Designing a nanobody against the putative HNH nuclease YajD

A proline sits at the centre of this binding site, at the start of a short helical stretch, and several parts of the binder meet there. The target is the putative HNH nuclease YajD from Oenococcus sicerae, and the binder is a nanobody, a single antibody domain that makes contact largely through three loops, CDR1 to CDR3. The structures and the effects on binding are all computed; none comes from an experiment.

Target sequence: MLNTQTDSRELHMCYEQGCHRLVPKGTDYCSLHAELHPQRQRDKYVDRHYNDQRKHTARIKFYHSKEWSTLRQAVLSRDNHLCQYCLARGDITVGNIVDHIVPALYDPLLAKDEHNLVTCCRLCHQHKTDWEYTYYFLDGHKTLNADAVEINDVSLLDKLINQTNLSAQN

Starting nanobody: QVQLQESGGGLVQAGGSLRLSCAASGTTISIYDVGWYRQAPGKERELVAGISTSGRAKYADSVKSRFTISRDNAKNTVYLQMNSLKPEDTAVYYCAAASGDDPFKYYWGQGTQVTVSS

Here is the predicted structure of the unmutated complex.
């Protein structure tokens, strides 16, 4: 972020071609033209990046909490430590990840609901994460897809996440 | 400092109606997803209706078509209209607010009792 403080009576013309507005030394563009230059784009990028880091930090904090540990243990026990996506297609695979069926970022009201949690293996979790990116979100995870219908059917999800990814992995 | 206050509960005969209100203070309710949850004695708390920041509503199957959630941003309040009430709807009803910035932190009201007599 550039320093825009004024510290003298020295003035110069705004650097925008054809602009005759005067600005203080240390400022490149007048208020009219400041929005058109890379500094504003950089500030927007910094603000967006900071907001993304805050969401990431909140998720890490929750996943290290006692509340999460209790939920995770309950779900793993309920599922007999088996990946529920693999099980839906008849495969017996040990799972050690507890996955939100509907992502918590998409629907926070389900974030702590045990019926929205399932045990999964690393491969299914990776495939599910990739699928969620295109189904529940737009613009590279920046925007929620408000039109997405929430899917809570594990068997349907197994077909969606694994048939698409199997054809693409080779 | 976010505070939610439920009101509108009470005793009603089966087939009757009640309107619950969830009034927010210390924040603007429109920046949150808001849910109505209920908990009957000996049962887990369950989500019965939710309304997103964009105004999209969703409902548990057990209350679909009988309950309506709505938001009045000017009054900073979320409502649950409950029609055709059944004795099985008897519970303490809670509202909660959650945001996408910290989806694991909920702000809860203290609850309001709804009792449906047969």
């Amino acid at each position: 972020m550039l320093n825009t403080q004024t510290d003298s009576r020295e003035l110069h013309m705004c650097y925008e071609q054809g602009c005759h507005r005067l600005v203080p030394k240390g400022t490149d563009y007048c208020s009219l033209h400041a929005e058109l230059h890379p500094q504003r784009q950089r500030d927007k990028y910094v603000d967006r990046h900071y907001n993304d880091q805050r969401k990431h930090t909140a998720r890490i904090k929750f996943y290290h909490s006692k509340e999460w540990s209790t939920l995770r243990q309950a779900v793993l026990s309920r599922d007999n430590h088996l990946c529920q996506y693999c099980l839906a297609r008849g495969d017996i695979t040990v799972g050690n990840i507890v996955d939100h069926i509907v992502p918590a970022l998409y629907d926070p009201l389900l974030a702590k609901d045990e019926h929205n949690l399932v045990t999964c293996c690393r491969l299914c979790h990776q495939h599910k994460t990739d699928w969620e990116y295109t189904y529940y979100f737009l613009d590279g995870h920046k925007t929620l897809n408000a039109d997405a219908v929430e899917i809570n059917d594990v068997s349907l999800l197994d077909k969606l996440i694994n048939q698409t990814n199997l054809s693409a992995q080779n | 400092q976010v505070q939610l206050q439920e009101s509108g509960g009470g005793l009603v005969q089966a087939g009757g109606s009640l309107r619950l209100s969830c009034a927010a203070s210390g924040t603007t309710i429109s920046i949150y997803d808001v849910g109505w949850y209920r908990q009957a004695p000996g049962k887990e708390r369950e989500l019965v209706a939710g309304i997103s920041t964009s105004g999209r509503a969703k409902y548990a199957d057990s209350v679909k078509s009988r309950f309506t959630i709505s938001r009045d941003n000017a009054k900073n309040t979320v409502y649950l209209q409950m029609n055709s009430l059944k004795p099985e709807d008897t519970a303490v009803y809670y509202c909660a607010a959650a945001s996408g910035d910290d989806p694991f932190k909920y702000y809860w009201g203290q609850g309001t009792q709804v009792t449906v007599s047969s």

Residues are numbered sequentially along each chain. The proline is the target's P108, followed by L109, L110 and A111. Around this apolar strip lie the acidic residues D107 and E150, and a pocket lined by F62, H100 and A104. In the starting design, CDR3 supplies most of the contacts: the binder's P103 rests against P108, and its F104 enters the pocket. The starting design is our first incumbent, and each mutant below is compared with the incumbent of its moment.

The first mutant carries I51V and P103N. Per the model, this pair probably impairs recognition of the target, and by a large margin, so the incumbent stays. I51, in CDR2, only grazes the target's L109, while P103, in CDR3, packs against A104, L105 and P108. The model offers no trustworthy pose for the mutant, so its new contacts are unknown. Asparagine is polar and probably suits that apolar surface less well than proline, though the pair cannot be separated.

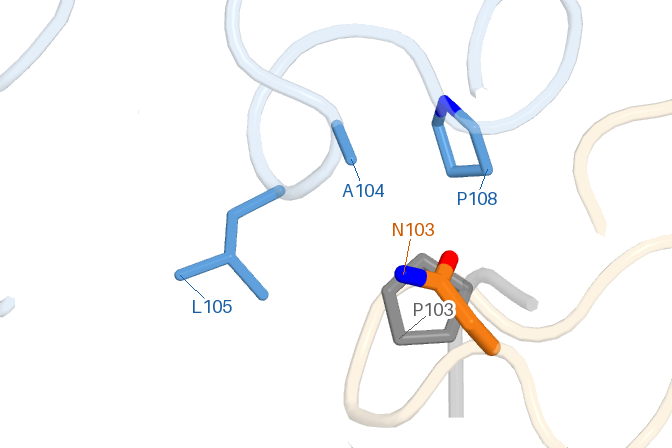
Close-up of P103N laid onto the earlier design's pose, with the old side chain gray, the new one orange, and the target's A104, L105 and P108 blue. Here and below, any dashes link polar atoms that lie close in one sampled model; a bond that most other predictions lack is treated as absent in the text.

The next mutant carries K58V and F104I. The pair is predicted to be strongly unfavorable for binding, and it is not carried forward. In the incumbent, K58 of CDR2 forms salt bridges with the target's D107 and E150, while F104 packs on R59, F62, H100, A104 and A111. Again no reliable pose emerges. Valine has no charge to offer the two acids, and isoleucine has no aromatic ring for the pocket; either loss could contribute.

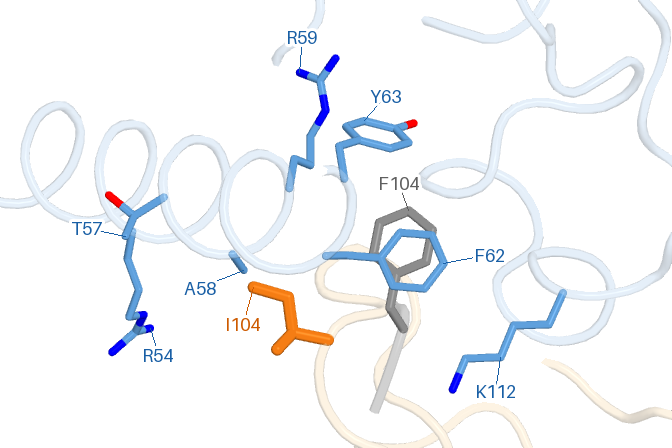
Close-up of F104I laid onto the earlier design's pose, with the target's R54, T57, A58, R59, F62, Y63 and K112.

Now take K58F with P103L. After these mutations, the modelled binder holds on to the target far more loosely than the incumbent does, and the incumbent remains. K58 is again the residue that bridges D107 and E150, and P103 the one that packs on A104, L105 and P108. The mutant's own contacts cannot be read, for want of a dependable pose. Phenylalanine is large but uncharged, so it cannot replace the salt bridges, which is a plausible reason for the loss. Leucine is apolar, like proline, so polarity does not explain any harm at 103.

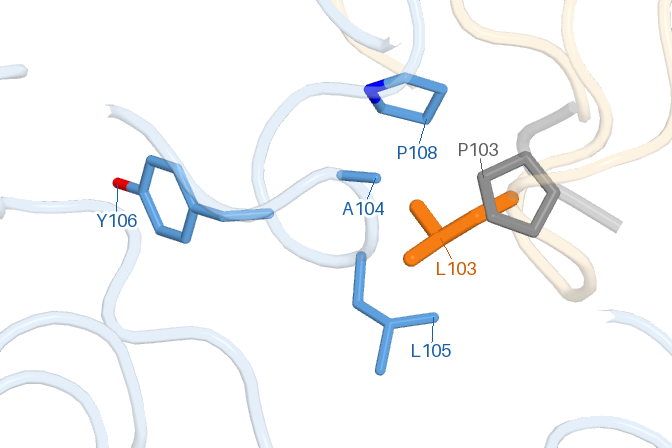
Close-up of P103L laid onto the earlier design's pose, with the target's A104, L105, Y106 and P108.

The mutant with R56L and G100Q comes next. Per the model, it probably impairs recognition of the target, by a clear margin, and the incumbent is kept. In CDR2, the side chain of R56 hydrogen-bonds to the backbone of A146 and packs on D147; L56 keeps no steady contact. In CDR3, G100 has only slight contacts, whereas Q100 packs on P108 and L144. The new packing apparently does not make up for the polar contacts lost at 56, since leucine cannot form that hydrogen bond.

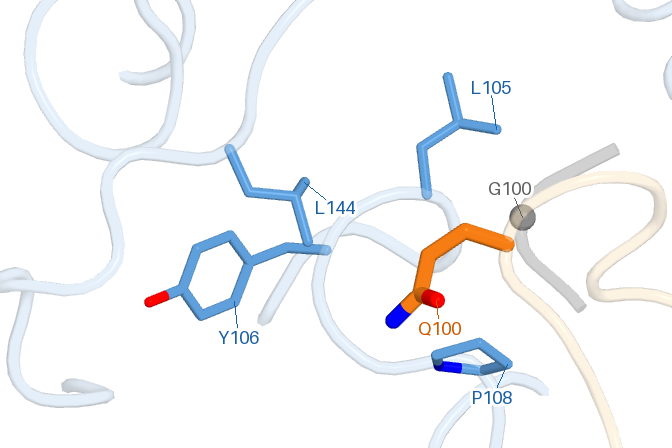
Close-up of G100Q, with the target's L105, Y106, P108 and L144.

Consider G100N with Y106Q, both in CDR3. The pair is predicted to be strongly favorable for binding, and this mutant becomes the incumbent. N100 hydrogen-bonds to the backbone of L105 and packs on P108, where glycine had made only slight contacts. Y106 had packed on P108 and L109 and bonded to the backbone of both; Q106 keeps the bond to P108 and packs on K112 instead. Elsewhere, the binder's Y37 gains a hydrogen bond to D113, and E44 gains one to H115. The added polar contacts may explain the gain, but the two mutations cannot be credited separately.

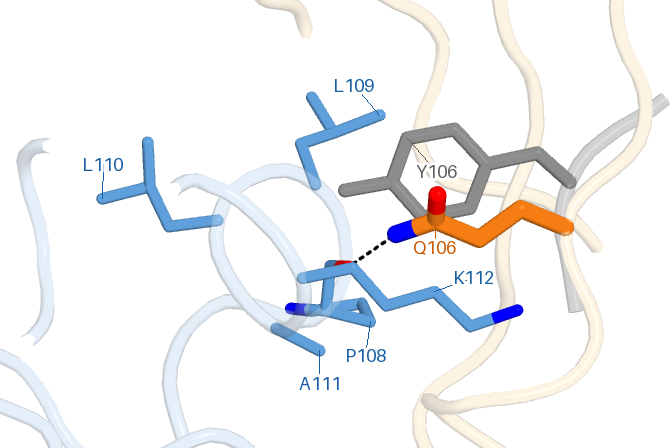
Close-up of Y106Q, with the target's P108, L109, L110, A111 and K112.

On this new background, try T53V and K58F, both in CDR2. After these mutations, the binder is predicted to hold on to the target far more loosely than the incumbent does, so neither is kept. T53 has no steady contact with the target, while K58 still bridges D107 and E150. The mutant's pose is too uncertain to interpret. Loss of the lysine's positive charge is the likelier cause, though T53V is not excluded.

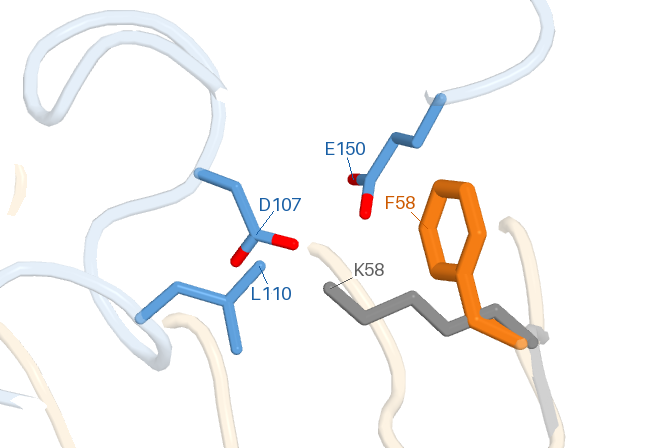
Close-up of K58F laid onto the earlier design's pose, with the target's D107, L110 and E150.

The following mutant carries A98S and D102E, in CDR3. Per the model, it probably impairs recognition of the target, and severely; the incumbent stands. Yet the direct contacts hardly change: S98 still packs on P108, and E102 lightly touches R54 and A58, where D102 touched only A58. N100 even gains a hydrogen bond to the backbone of Y106. Farther away, Y37 loses its bond to D113, R56 its salt bridge with D147, and E44 its packing on H115. Those losses fit the prediction, but the contacts do not show why such small mutations would cause them.

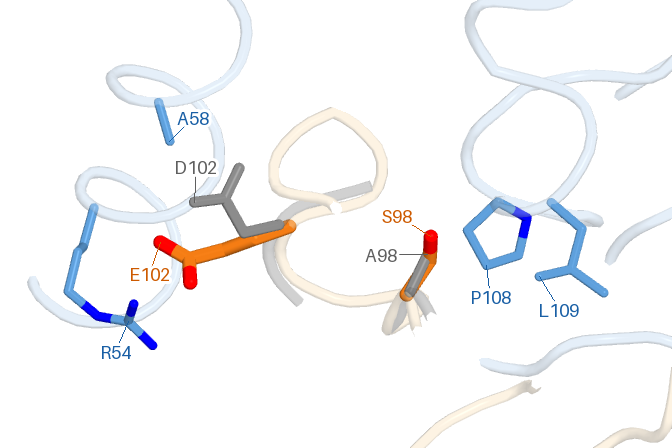
Close-up of A98S and D102E, with the target's R54, A58, P108 and L109.

Next come V34M, in CDR1, and T53S, in CDR2. The pair is predicted to be neutral for binding, and the incumbent is retained. Residue 34 grazes L109 before and after, and residue 53 has no steady contact either way. A98 gains some packing on L109, with no visible benefit. Side chains with so little contact probably have little influence here.

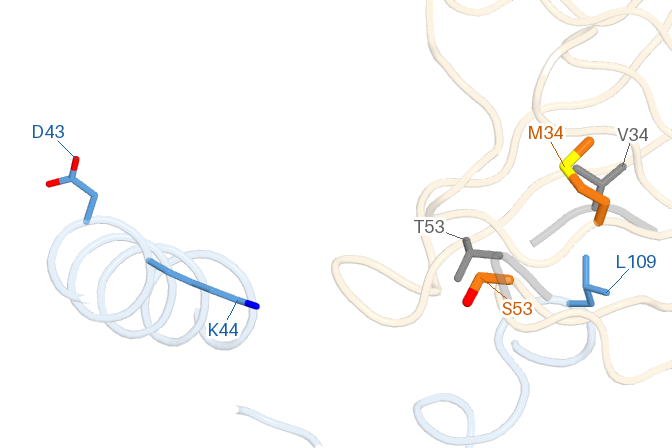
Close-up of V34M and T53S, with the target's D43, K44 and L109.

Return to the same two CDR3 positions with A98D and D102L. After these mutations, the modelled binder holds on to the target far more loosely than the incumbent does, and the incumbent remains. A98 packs on P108, and D102 only brushes A58. No pose for the mutant can be relied on. Aspartate brings a negative charge to a place where a small apolar side chain met a proline, which is probably a poor match; the share due to D102L is unknown.

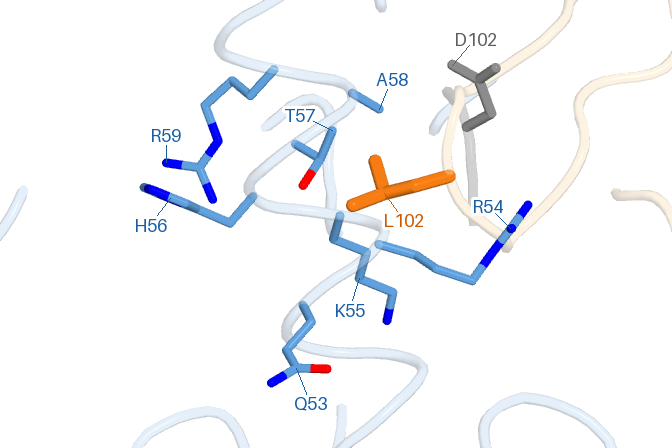
Close-up of D102L laid onto the earlier design's pose, with the target's Q53, R54, K55, H56, T57, A58 and R59.

The next mutant combines N100R and F104L. Per the model, it probably impairs recognition of the target by a large margin, and it is set aside. R100 actually makes more contacts than N100: it bonds to the backbone of L105 and Y106 and packs on L105, P108 and L144. L104 keeps its packing on K112 and its own backbone's hydrogen bond to that residue, and reaches W68, but loses F62, Y63, H100, A104 and A111. The smaller, non-aromatic leucine probably fills the pocket poorly, and that fits the result better than anything seen at 100.

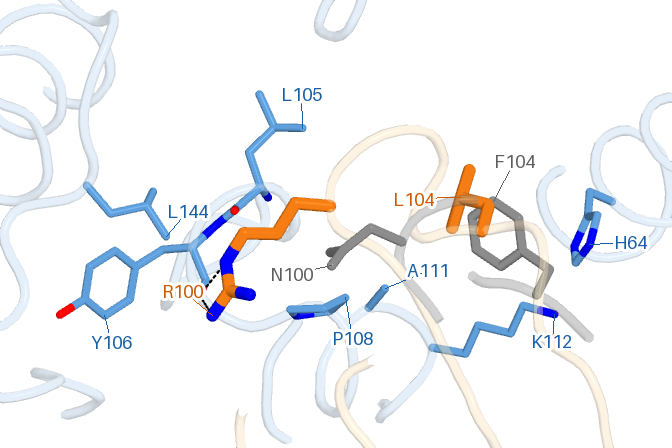
Close-up of F104L and N100R, with the target's H64, L105, Y106, P108, A111, K112 and L144.

Now take D33S, in CDR1, with S99T, in CDR3. The pair is predicted to be favorable for binding, by a clear margin, and this mutant is the new incumbent. D33 packs on P108 and L109 but sits close to D107, which carries the same negative charge. S33 keeps the packing without the charge, so relief of repulsion is a reasonable explanation. Residue 99 only grazes P108 before and after, and N100 gains a hydrogen bond to the backbone of Y106.

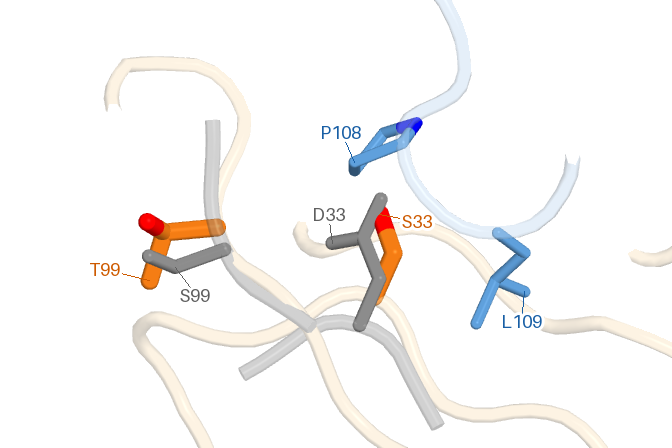
Close-up of D33S and S99T, with the target's P108 and L109.

To that design, add R56K and A96I. After these mutations, the binder is predicted to hold on to the target more tightly than the incumbent does, and they are carried forward. K56 hydrogen-bonds to the backbone of both A146 and A148, where R56 bonded to A146 alone and packed on D147. In CDR3, A96 had barely reached L109; I96 packs on it. The larger apolar side chain probably suits this leucine, though the two mutations share the credit.

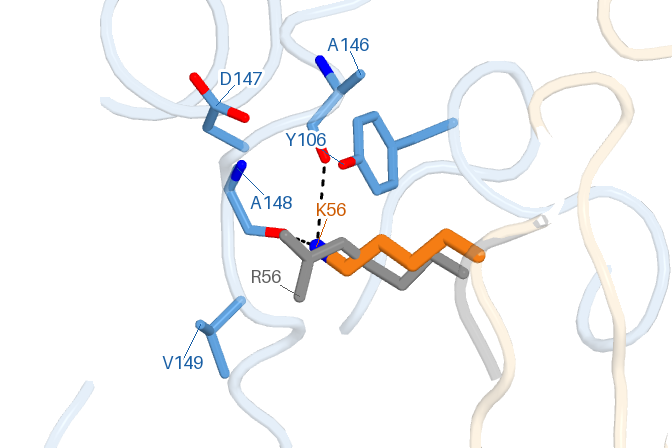
Close-up of R56K, with the target's Y106, A146, D147, A148 and V149.

The next mutant places S33F beside I96E. Per the model, it probably impairs recognition of the target, to a large degree, and the incumbent is unchanged. S33 packs on P108 and L109, and I96 on L109. The predicted pose is not firm enough to show what replaces those contacts. A charged glutamate is probably a poor partner for L109, but the bulky phenylalanine may also matter.

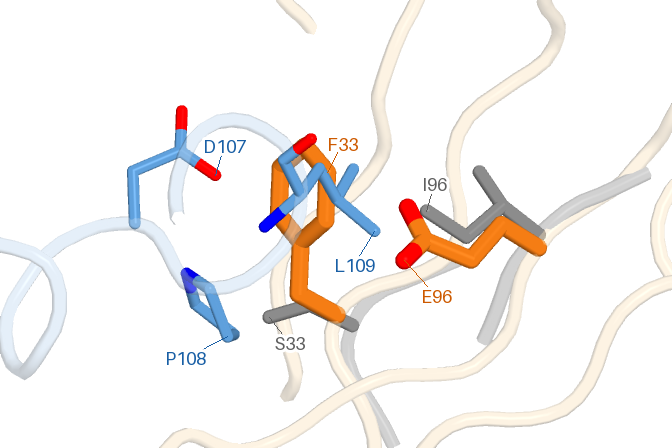
Close-up of S33F and I96E laid onto the earlier design's pose, with the target's D107, P108 and L109.

Consider A98V with P103S. The pair is predicted to be strongly unfavorable for binding, and the incumbent stays. V98 packs on L109 as well as P108. S103, however, only skims A58 and F62, whereas P103 packs on R59, A104, L105 and P108. L47 also loses its packing on L110, and I96 its packing on L109. Serine is small and polar, so it probably cannot replace proline's apolar contacts.

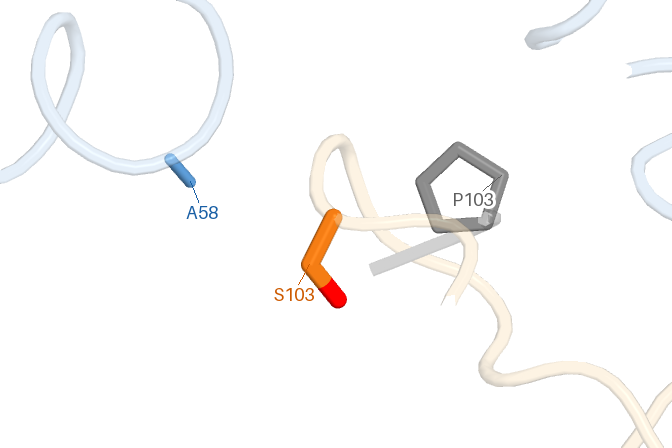
Close-up of P103S with the old binder laid onto the new pose, showing the target's A58.

Finally, take G35S, in CDR1, with F104H. After these mutations, the modelled binder holds on to the target far more loosely than the incumbent does, and the pair is rejected. G35 barely meets L109, while F104 packs on R59, F62, Y63, H100, A104, A111 and K112. The mutant yields no settled pose. Histidine keeps an aromatic ring but is more polar, which may suit the pocket less well; G35S could also contribute.

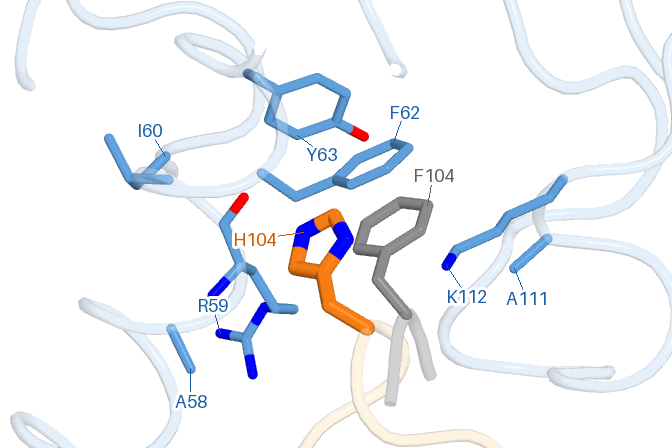
Close-up of F104H laid onto the earlier design's pose, with the target's A58, R59, I60, F62, Y63, A111 and K112.

The best design overall is therefore the one that combines G100N, Y106Q, D33S, S99T, R56K and A96I, and it is predicted to bind far better than the starting nanobody.

Final nanobody: QVQLQESGGGLVQAGGSLRLSCAASGTTISIYSVGWYRQAPGKERELVAGISTSGKAKYADSVKSRFTISRDNAKNTVYLQMNSLKPEDTAVYYCIAATNDDPFKQYWGQGTQVTVSS

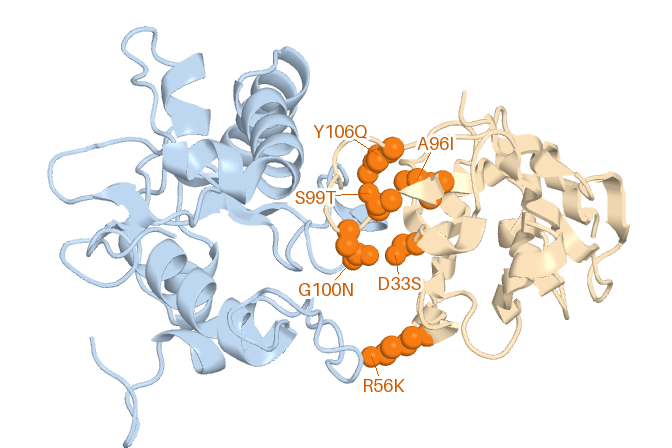
The whole final complex, with the target pale blue, the binder pale orange, and the side chains that differ from the start shown as orange spheres.

What, then, does this target want from a binder? The predictions favor phenylalanine at 104, in the pocket around F62 and H100; isoleucine, leucine and histidine all appear in much weaker mutants. They favor proline at 103, against A104, L105 and P108, over asparagine, leucine or serine. They favor a positive charge at 58, facing D107 and E150, over valine or phenylalanine. Each of these lessons keeps some doubt, because every mutation was tested with a partner.

Around that core, position 33 seems to want a small, uncharged side chain near D107, and 96 an apolar one against L109. Position 98 is best left as alanine, since serine, valine and aspartate all occur in weaker mutants. Asparagine at 100 and glutamine at 106 come from the same favorable pair, and lysine at 56 makes useful backbone contacts. Avoid negative charge near D107 or against the P108 and L109 surface, and avoid giving up the aromatic ring in the pocket. And do not simply count contacts: arginine at 100 adds several, yet its mutant is still predicted to bind far less well.